Binder design against a DUF2272 domain-containing protein

A tryptophan in a surface loop is the landmark of this site on the target, a bacterial DUF2272 domain-containing protein. The site also offers tyrosines, acidic side chains and arginines. All structures and binding effects described here are computed predictions, not experimental findings.

Target sequence: MSDFKSELVRAAQAEKARFGGRDETKEEVKPILTEYWIDGGGRNSRAAEREIRARTAWSAAFISFVVKTALKESESSAAFEFSASHSIYAGAAIRNQLNNVRFPAFYGFPPTGEGAVKPEVGDLIGVTRVKWIDDYADALGAARAGETYYSHFDVVIKNDGNTVETIGGNVSNTVGPKTFRLSNGLLPNLPFRYDSAGRVISGPFICVIKHLTG

Starting minibinder, 68 residues: VDYANLSPEQKRQLYQRRQQKRQDHIRELQAKIAAAPRPSRADQVELRHAQTGDFSGDGLTQEELEDD

The two are predicted to dock like this:
């Protein structure tokens, strides 16, 4: 039996291999997306079929799926707010941090600025996808108010001191990697990036979610 | 900043700052939509989500992101 962080990395890597770099529209991955929507995203079969047909963004359903797998495999009693929205479980983790929730639990920490924590293998790291949530203070305010917002979280699978590598869902329409250069072991200050229509596709890091046992 | 021990005034200031940024974004979207001869579906959905504060789900569908 491995600890939660090792099991989360294992689950994310297994899903990346199972997805095989295929685009989400391929017939071969539709049963896999169904599992993410049902087991991670809380949909029934009919609702999952609708989400897949509509090509609804599935990155949070993916994260919820691999976290659920890792909690089961590690036999962790930590509560996670499984959801098809990243800001729901990030908000729960931030509230756990604010309320000193008893271990084991998930906790949300600042990724940059004062009090920043270093990302570690097995953490979730997230960026905003809306202009009005641009740092941890905003994400914390949203968590206190019960507000949701567009964001994107990924599983940290590697950290060599200079670079982190992640696996996430709906990355280039697949289960895929990202890489971020670290500055003094901390996540970088990222700008907002926009598509050709001027919509936010990514923004600054807003939260590091850690599973902690004490 | 000690986030666990914010004063009531600090909490109010953070809330107001965040809400002002959100309202600025709503106004920008409204202006963009009003100026477009054929407003994109993605922009209209984003405006609705920003106005209602309900971002259930992980964002726009792929169809909503593709304007053609």
């Amino acid at each position: 039996m491995s600890d939660f962080k090792s099991e989360l990395v294992r689950a994310a890597q297994a899903e990346k291999a199972r997805f095989g770099g295929r685009d989400e529209t391929k017939e071969e991955v539709k049963p896999i997306l169904t599992e993410y929507w049902i087991d991670g995203g809380g949909r029934n079969s009919r609702a999952a079929e609708r989400e897949i047909r509509a090509r609804t963004a599935w990155s949070a359903a993916f994260i919820s799926f691999v976290v659920k797998t890792a909690l089961k495999e590690s036999e962790s009693s930590a509560a996670f707010e499984f959801s098809a929205s990243h800001s729901i479980y990030a908000g729960a983790a931030i509230r756990n941090q604010l309320n000193n929730v008893r271990f084991p639990a998930f906790y949300g920490f600042p990724p940059t600025g004062e009090g920043a924590v270093k990302p570690e293998v097995g953490d979730l790291i997230g960026v905003t996808r809306v202009k009005w949530i641009d740092d941890y203070a905003d994400a914390l305010g949203a968590a206190r108010a019960g507000e949701t917002y567009y964001s994107h979280f990924d599983v940290v699978i590697k950290n060599d001191g200079n670079t982190v590598e992640t696996i996430g869902g709906n990355v280039s329409n697949t289960v895929g990697p990202k890489t971020f250069r670290l500055s003094n072991g901390l996540l970088p200050n990222l700008p907002f990036r926009y598509d050709s229509a001027g919509r936010v596709i990514s923004g600054p890091f807003i939260c590091v979610i850690k599973h902690l046992t004490g | 900043v000690d986030y666990a021990n914010l004063s009531p005034e600090q909490k109010r200031q953070l809330y107001q700052r965040r809400q002002q940024k959100r309202q600025d974004h709503i106004r920008e979207l409204q202006a963009k939509i009003a100026a477009a001869p054929r407003p994109s579906r993605a922009d209209q959905v984003e405006l609705r989500h920003a106005q209602t504060g309900d971002f259930s789900g992980d964002g726009l569908t792929q169809e909503e992101l593709e304007d053609d």

The binder's first helix lays Lys21, Arg22 and His25 against that tryptophan, target Trp132, and pairs basic side chains with nearby acids. Its second helix meets target Tyr150 and Arg199, and a trailing loop runs on to target residues 54 to 59. Edits always name binder residues, and any residue numbered above 68 is the target's.

Round 1 tries Lys32→Leu + Phe55→Ile + Asp58→His. Lys32, in the first helix, hydrogen-bonds to the backbone of target Ala197. In the trailing loop, Phe55 rests against target Trp132, Thr148, Tyr149 and Tyr150, while Asp58 hydrogen-bonds to target Ser59 and His86. The edits are predicted to make the binder bind about as before, and are not kept. Leu32 loses contact, Ile55 retains only Thr148, and His58 lies against Tyr150. The pose shifts and binder His49 reaches Trp132 and Tyr149, which may offset the losses.

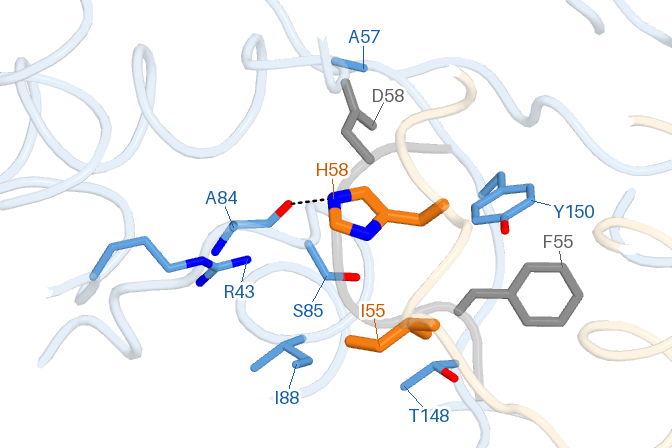
Asp58→His and Phe55→Ile near target Ala84, Thr148 and Tyr150, with the old binder laid onto the new pose, old side chains gray, new ones orange and target residues blue. Each close-up shows one of several predicted models, with close polar atoms joined by dashes; the description keeps to bonds found in a majority of the models.

Round 2 makes Ala50→Leu in the second helix, where alanine touches target Trp132. Predicted affinity stays level, and the working design is unchanged. Leucine meets the same ring and finds no further partner for its extra bulk.

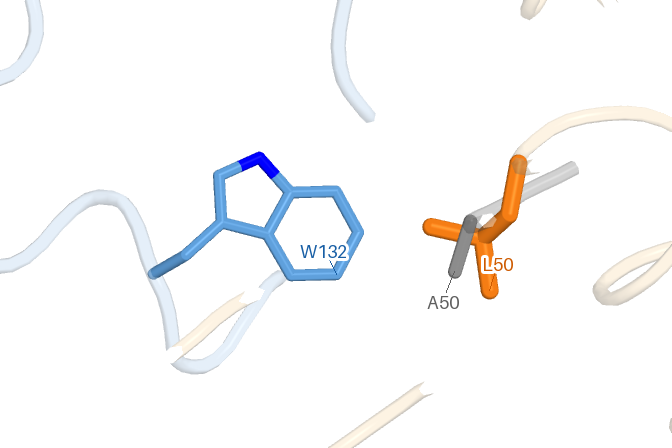
Ala50→Leu beside target Trp132.

Round 3 combines Tyr3→Gln + Arg18→Ala + Phe55→Glu. Tyr3, in the opening loop, sits against target Tyr136, Ala137 and Leu140. Arg18, in the first helix, forms a salt bridge with target Glu147, and Phe55 occupies the aromatic patch around Tyr149. The predicted result is a looser binder, so the edits are dropped. No reliable bound arrangement emerges. Removing aromatic packing along with a charge pair probably costs too much, though no single edit can be blamed.

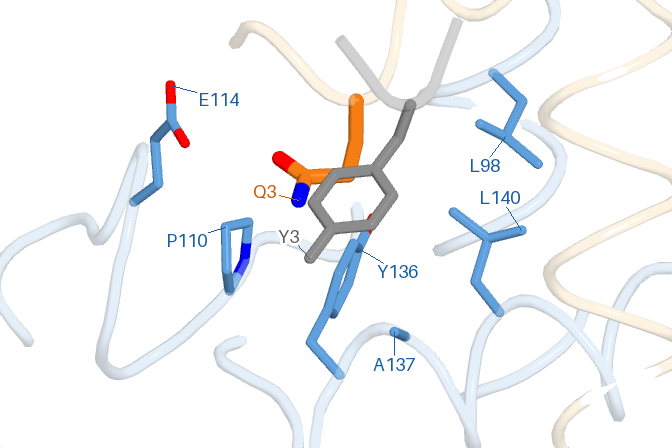
Tyr3→Gln with target Tyr136, Ala137 and Leu140.

Round 4 alters the trailing loop with Phe55→Leu + Gly57→His + Leu65→Met. Phe55 covers the aromatic patch, Gly57 grazes target Ala84 and Ser85, and Leu65 has no lasting partner. The set is a neutral change for modelled binding and is left behind. Leu55 holds Thr148, Tyr149 and Tyr150 but misses Trp132. His57 reaches target Thr56 and Met65 target Ala57, perhaps making up the difference.

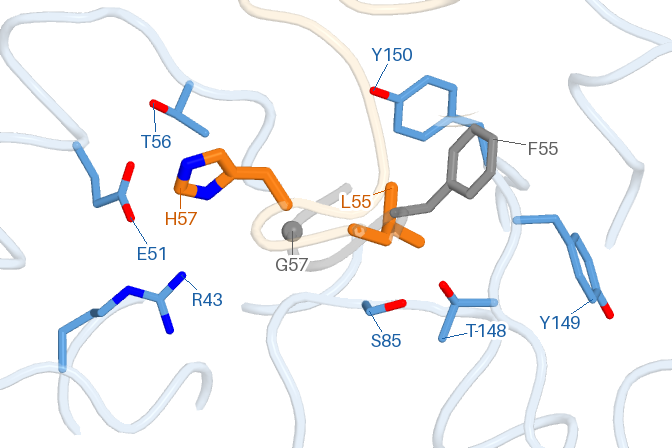
Phe55→Leu and Gly57→His among target Thr56, Thr148, Tyr149 and Tyr150.

Round 5 tests His25→Tyr + Lys32→Gln + Gln62→Leu. His25 leans on target Trp132, Lys32 bonds to target Ala197 near the like-charged Arg199, and loop residue Gln62 pairs backbones with target Arg55. The variant is expected to bind much the same and is not adopted. Tyr25 spans Lys131 and Trp132, and Gln32 bonds to the Gly198 backbone, but Leu62 lets go of target Arg55. Gains and losses plausibly cancel.

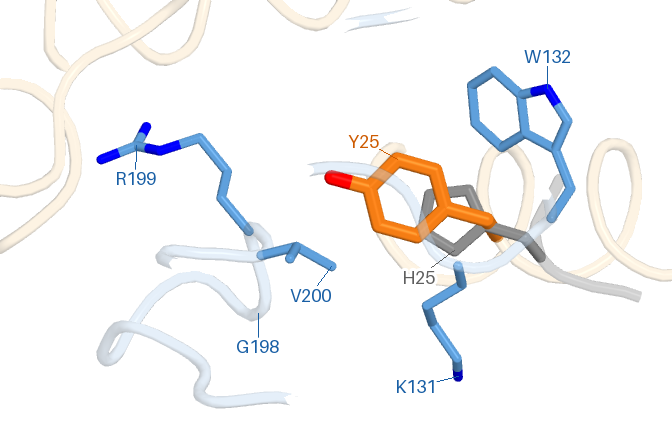
His25→Tyr near target Lys131, Trp132 and Arg199.

Round 6 introduces Gln44→Arg at a second-helix position with no regular target contact. Predicted affinity rises, and this becomes the working design. Arg44 does not engage the target either, although binder Asp58 gains a salt bridge to target Arg129. The effect seems indirect, and the contacts do not show how it arises.

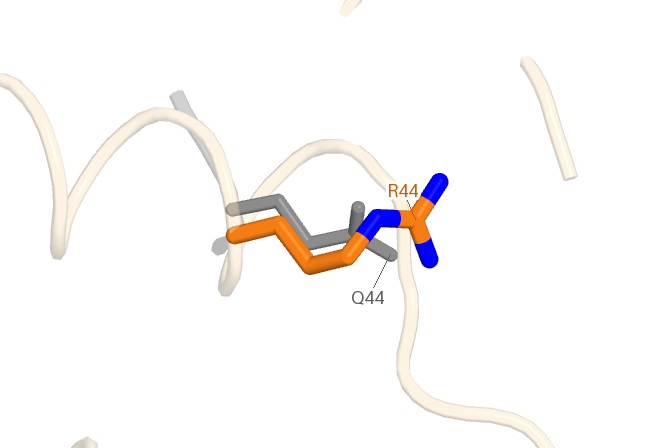
Gln44→Arg, with no target residue near enough to draw.

Round 7 repeats Ala50→Leu, now alongside Arg44, with the alanine still against target Trp132. The edit is predicted to loosen binding, so alanine stays. Leucine keeps the tryptophan contact, but binder Gly53 loses its backbone bond to Thr148 and Asp58 loses its links to Arg129. The larger side chain may disturb the following loop. That could matter more here than in round 2, when there was no Arg129 salt bridge to lose.

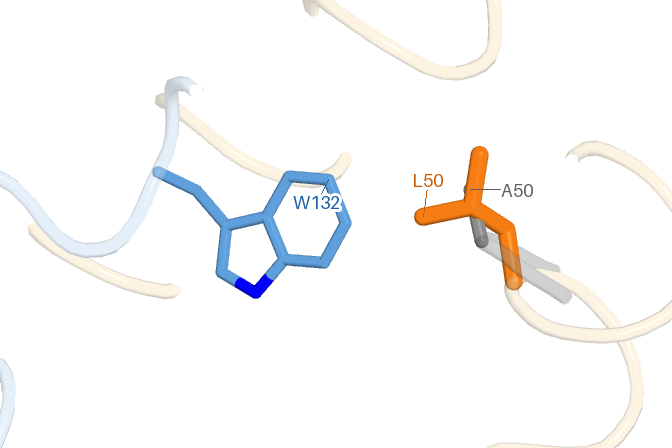
Ala50→Leu next to target Trp132.

Round 8 makes Lys11→Gln in the first helix, where lysine holds a positive charge close to target Arg144. The change is neutral for computed binding and is not retained. Gln11 hydrogen-bonds to Arg144, while binder Asp58 loses its backbone bond to Arg129. Relieving this repulsion is apparently not enough by itself.

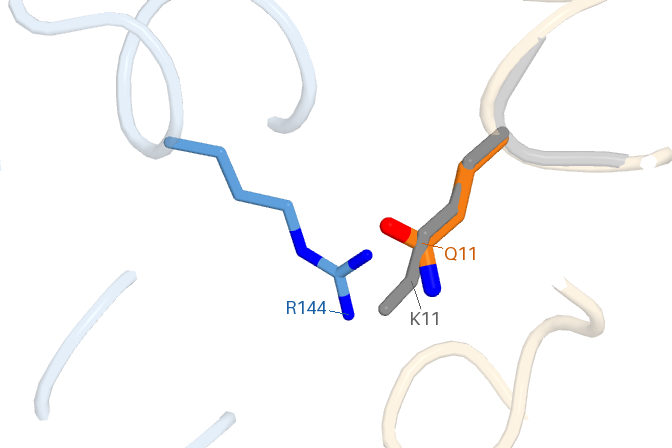
Lys11→Gln beside target Arg144.

Round 9 tries Thr61→Ser in the trailing loop, where threonine touches target Thr56. The binder is predicted to bind about equally well, and the working design stands. Serine preserves the contact, and binder Gln62 and Glu63 gain backbone hydrogen bonds to target Arg55 and Ala54, respectively. Such bonds may add little because they replace bonds to water.

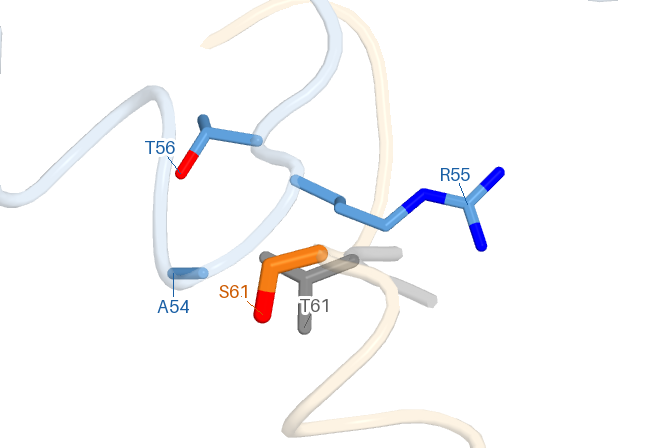
Thr61→Ser with target Ala54, Arg55 and Thr56.

Round 10 brings Leu14→Tyr + Gly53→Tyr + Gly59→Ser. Leu14, in the first helix, brushes target Ala137. In the loop, Gly53 bonds through its backbone to target Thr148, and Gly59 skims target Ala57 and Tyr150. Predicted affinity falls sharply, and the set is discarded. The binder can no longer be placed with confidence. Glycine permits tight turns and close approaches, so the loop substitutions are plausible causes, but Tyr14 cannot be excluded.

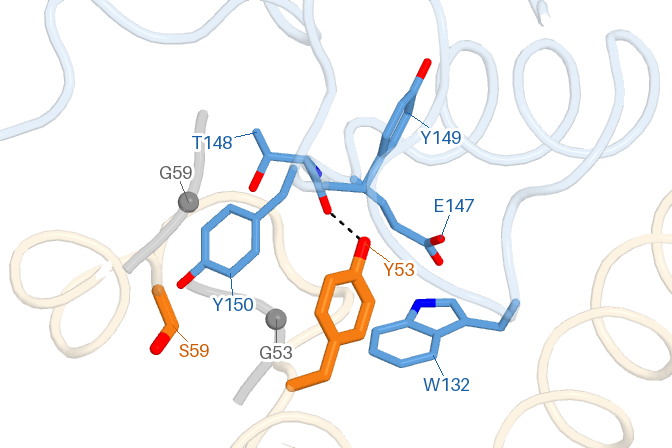
Gly53→Tyr and Gly59→Ser with target Trp132, Thr148 and Tyr150.

Round 11 tests His25→Ser, where histidine lies against target Lys131 and Trp132. The modelled binder is neither tighter nor looser, so histidine remains. Serine still touches Trp132, suggesting that this position does not need a ring.

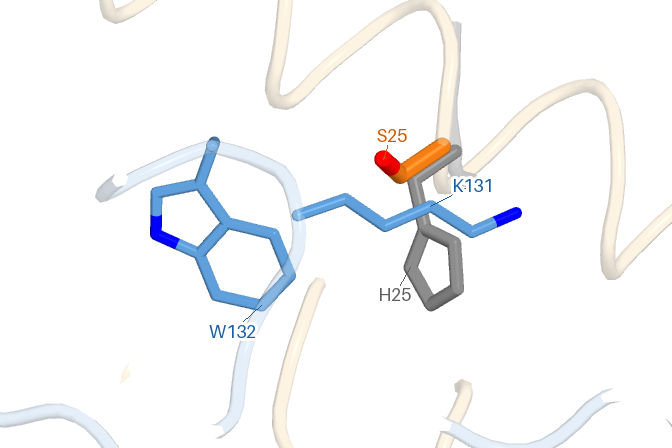
His25→Ser beside target Lys131 and Trp132.

Round 12 combines Lys11→Tyr + Glu46→Leu + Thr61→Ser. Lys11 sits near target Arg144, Glu46 in the second helix only just reaches target Arg199, and Thr61 touches target Thr56. Together they improve predicted binding and enter the working design. Tyr11 lies against Leu140 and Arg144 and hydrogen-bonds to the arginine. Leu46 contacts Tyr150 and Arg199, and Ser61 keeps target Thr56, though the salt bridge from binder Asp58 to Arg129 is lost. Since serine alone was neutral, the added nonpolar packing at 11, 46 or both is the likelier cause.

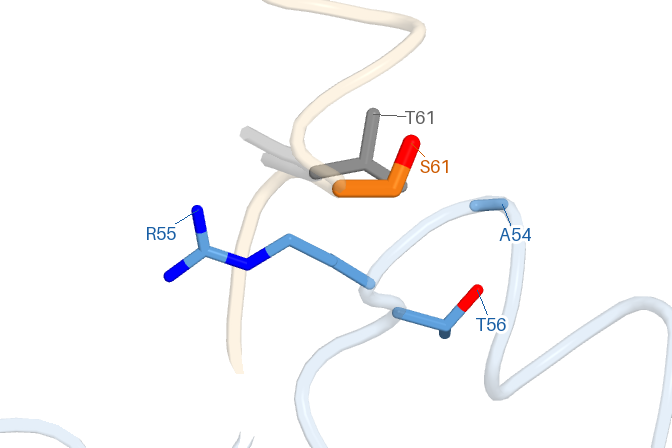
Thr61→Ser alongside target Ala54, Arg55 and Thr56.

Round 13 makes His25→Gln + His49→Arg + Ser56→Pro. His25 contacts target Lys131 and Trp132, His49 in the second helix hydrogen-bonds to target Tyr150, and loop residue Ser56 has no settled partner. The edits are predicted to make the binder bind better, and all are carried forward. Gln25 and Arg49 reproduce the old contacts, and Pro56 lightly touches Tyr150. Contacts explain little here. Proline may stiffen the loop in a useful shape, but it is not tested alone.

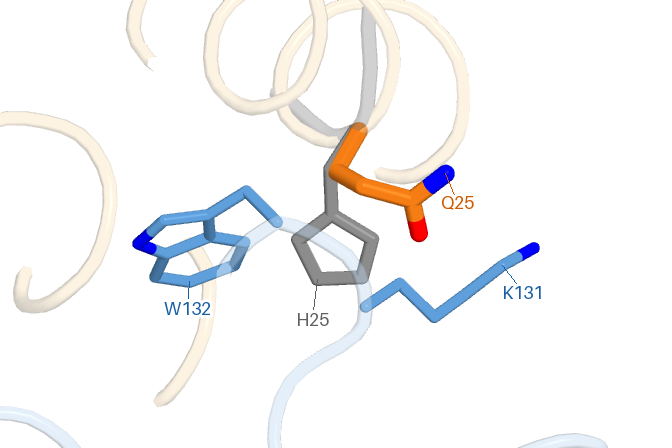
His25→Gln with target Lys131 and Trp132.

Round 14 tries Tyr11→Gln + Gln20→Ala + Glu66→Arg. Tyr11 engages target Leu140 and Arg144, while Gln20 in the first helix and Glu66 in the tail make no consistent contact. Computed affinity holds level, and the working design stays. Ala20 and Arg66 find no partner, and Gln11 scarcely reaches Arg144. Binder Tyr3 regains a backbone bond to that arginine, which may compensate, so Tyr11 appears replaceable.

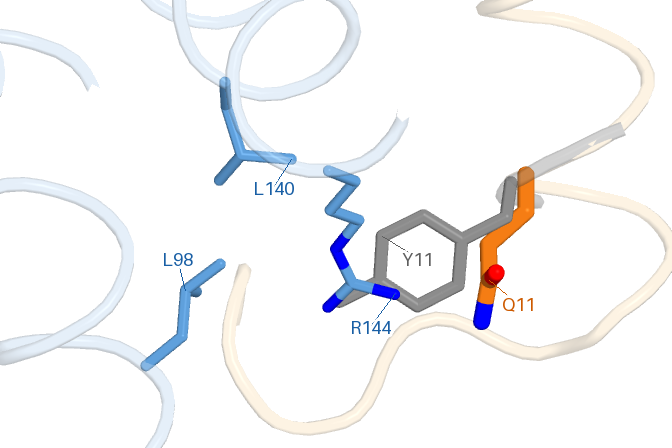
Tyr11→Gln near target Leu98, Leu140 and Arg144.

Round 15 tests Asp43→Thr + Arg49→Lys + Ser61→Thr. Asp43, in the second helix, forms a salt bridge with target Arg199, Arg49 bonds to target Tyr150, and Ser61 touches target Thr56. The set is expected to give a looser binder and is dropped. Thr43 bonds to the Ala197 backbone instead, Lys49 touches Tyr150 without a hydrogen bond, and Thr61 keeps its contact. Binder Ser40 also releases Arg199. A weaker polar hold on Arg199 and Tyr150 is the likely reason.

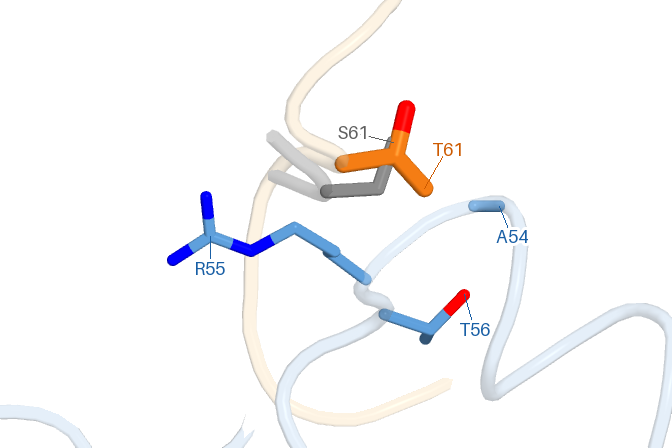
Ser61→Thr with target Ala54, Arg55 and Thr56.

Round 16 introduces Leu46→Thr + Phe55→Ile + Asp58→Ile. Leu46 contacts target Tyr150 and Arg199, Phe55 covers the aromatic patch, and Asp58 hydrogen-bonds to target Ser59, Ala60, His86 and Arg129. This is a large setback for predicted binding and is not kept. The pose shifts, Ile55 loses regular contact, Thr46 and Ile58 merely graze the target, and the salt bridge from binder Asp43 breaks. Ile55 was tolerated in round 1, so the difference may lie in having a nonpolar side chain at 58, less packing at 46, or both.

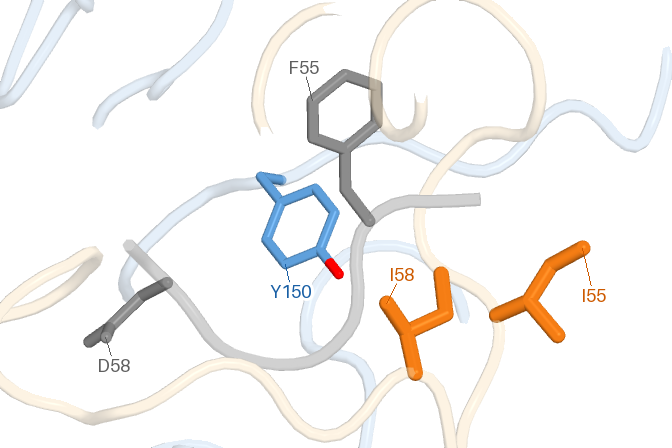
Asp58→Ile and Phe55→Ile near target Tyr150, with the old binder laid onto the new pose.

Round 17 combines Pro8→Glu + Gln25→Tyr + Glu63→Ala. Pro8, early in the first helix, has no stable partner, Gln25 meets target Lys131 and Trp132, and loop residue Glu63 pairs backbones with target Ala54. The variant is predicted to bind about the same and is not adopted. Glu8 forms a salt bridge with Arg144, Tyr25 keeps the same neighbours, and Ala63 loses the backbone bond, possibly an even trade.

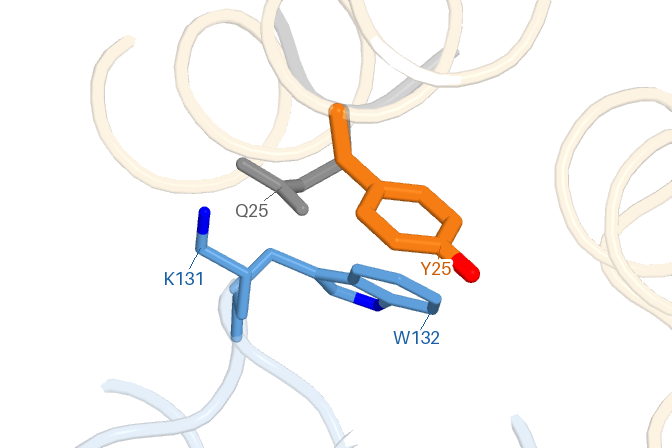
Gln25→Tyr beside target Lys131 and Trp132.

The best design is the one from round 13, carrying Lys11→Tyr + His25→Gln + Gln44→Arg + Glu46→Leu + His49→Arg + Ser56→Pro + Thr61→Ser. It is predicted to bind far better than the start, with a confidently modelled interface.

Final sequence: VDYANLSPEQYRQLYQRRQQKRQDQIRELQAKIAAAPRPSRADRVLLRRAQTGDFPGDGLSQEELEDD

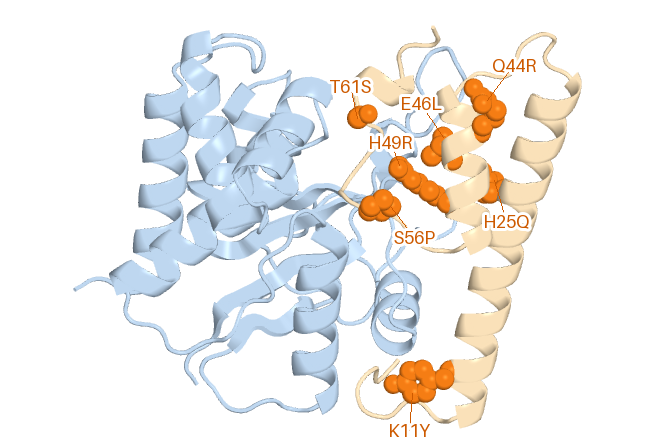
The whole final complex, with the target pale blue, the binder pale orange and the side chains that differ from the start as orange spheres.

The predictions favor a binder whose first helix lays Lys21 and Arg22 across target Trp132, with Arg18 and Lys21 pairing with target Glu147, Asp134 and Asp138. Binder Tyr3 and Tyr11 cover the surface around target Leu140, though position 11 also accepts glutamine, and position 25 tolerates small, polar and aromatic side chains. In the second helix, the favored arrangement has Ser40 and an acidic Asp43 holding target Arg199, a nonpolar Leu46 against Arg199 and Tyr150, and a hydrogen-bonding side chain at 49. Arg44 helps predicted binding without steady contact, and position 50 is best left small.

In the trailing loop, the predictions favor phenylalanine or leucine at 55 against the aromatic patch and a polar residue at 58, where aspartate bonds to target Ser59 and His86. Binder Pro56 and Ser61 belong to favorable combinations. The changes to avoid, each seen only as a group, are replacing the glycines at 53 and 59 while enlarging residue 14, stripping Tyr3, Arg18 and Phe55 together, giving up the polar links to target Arg199 and Tyr150, and losing the contacts of binder positions 46, 55 and 58 at once.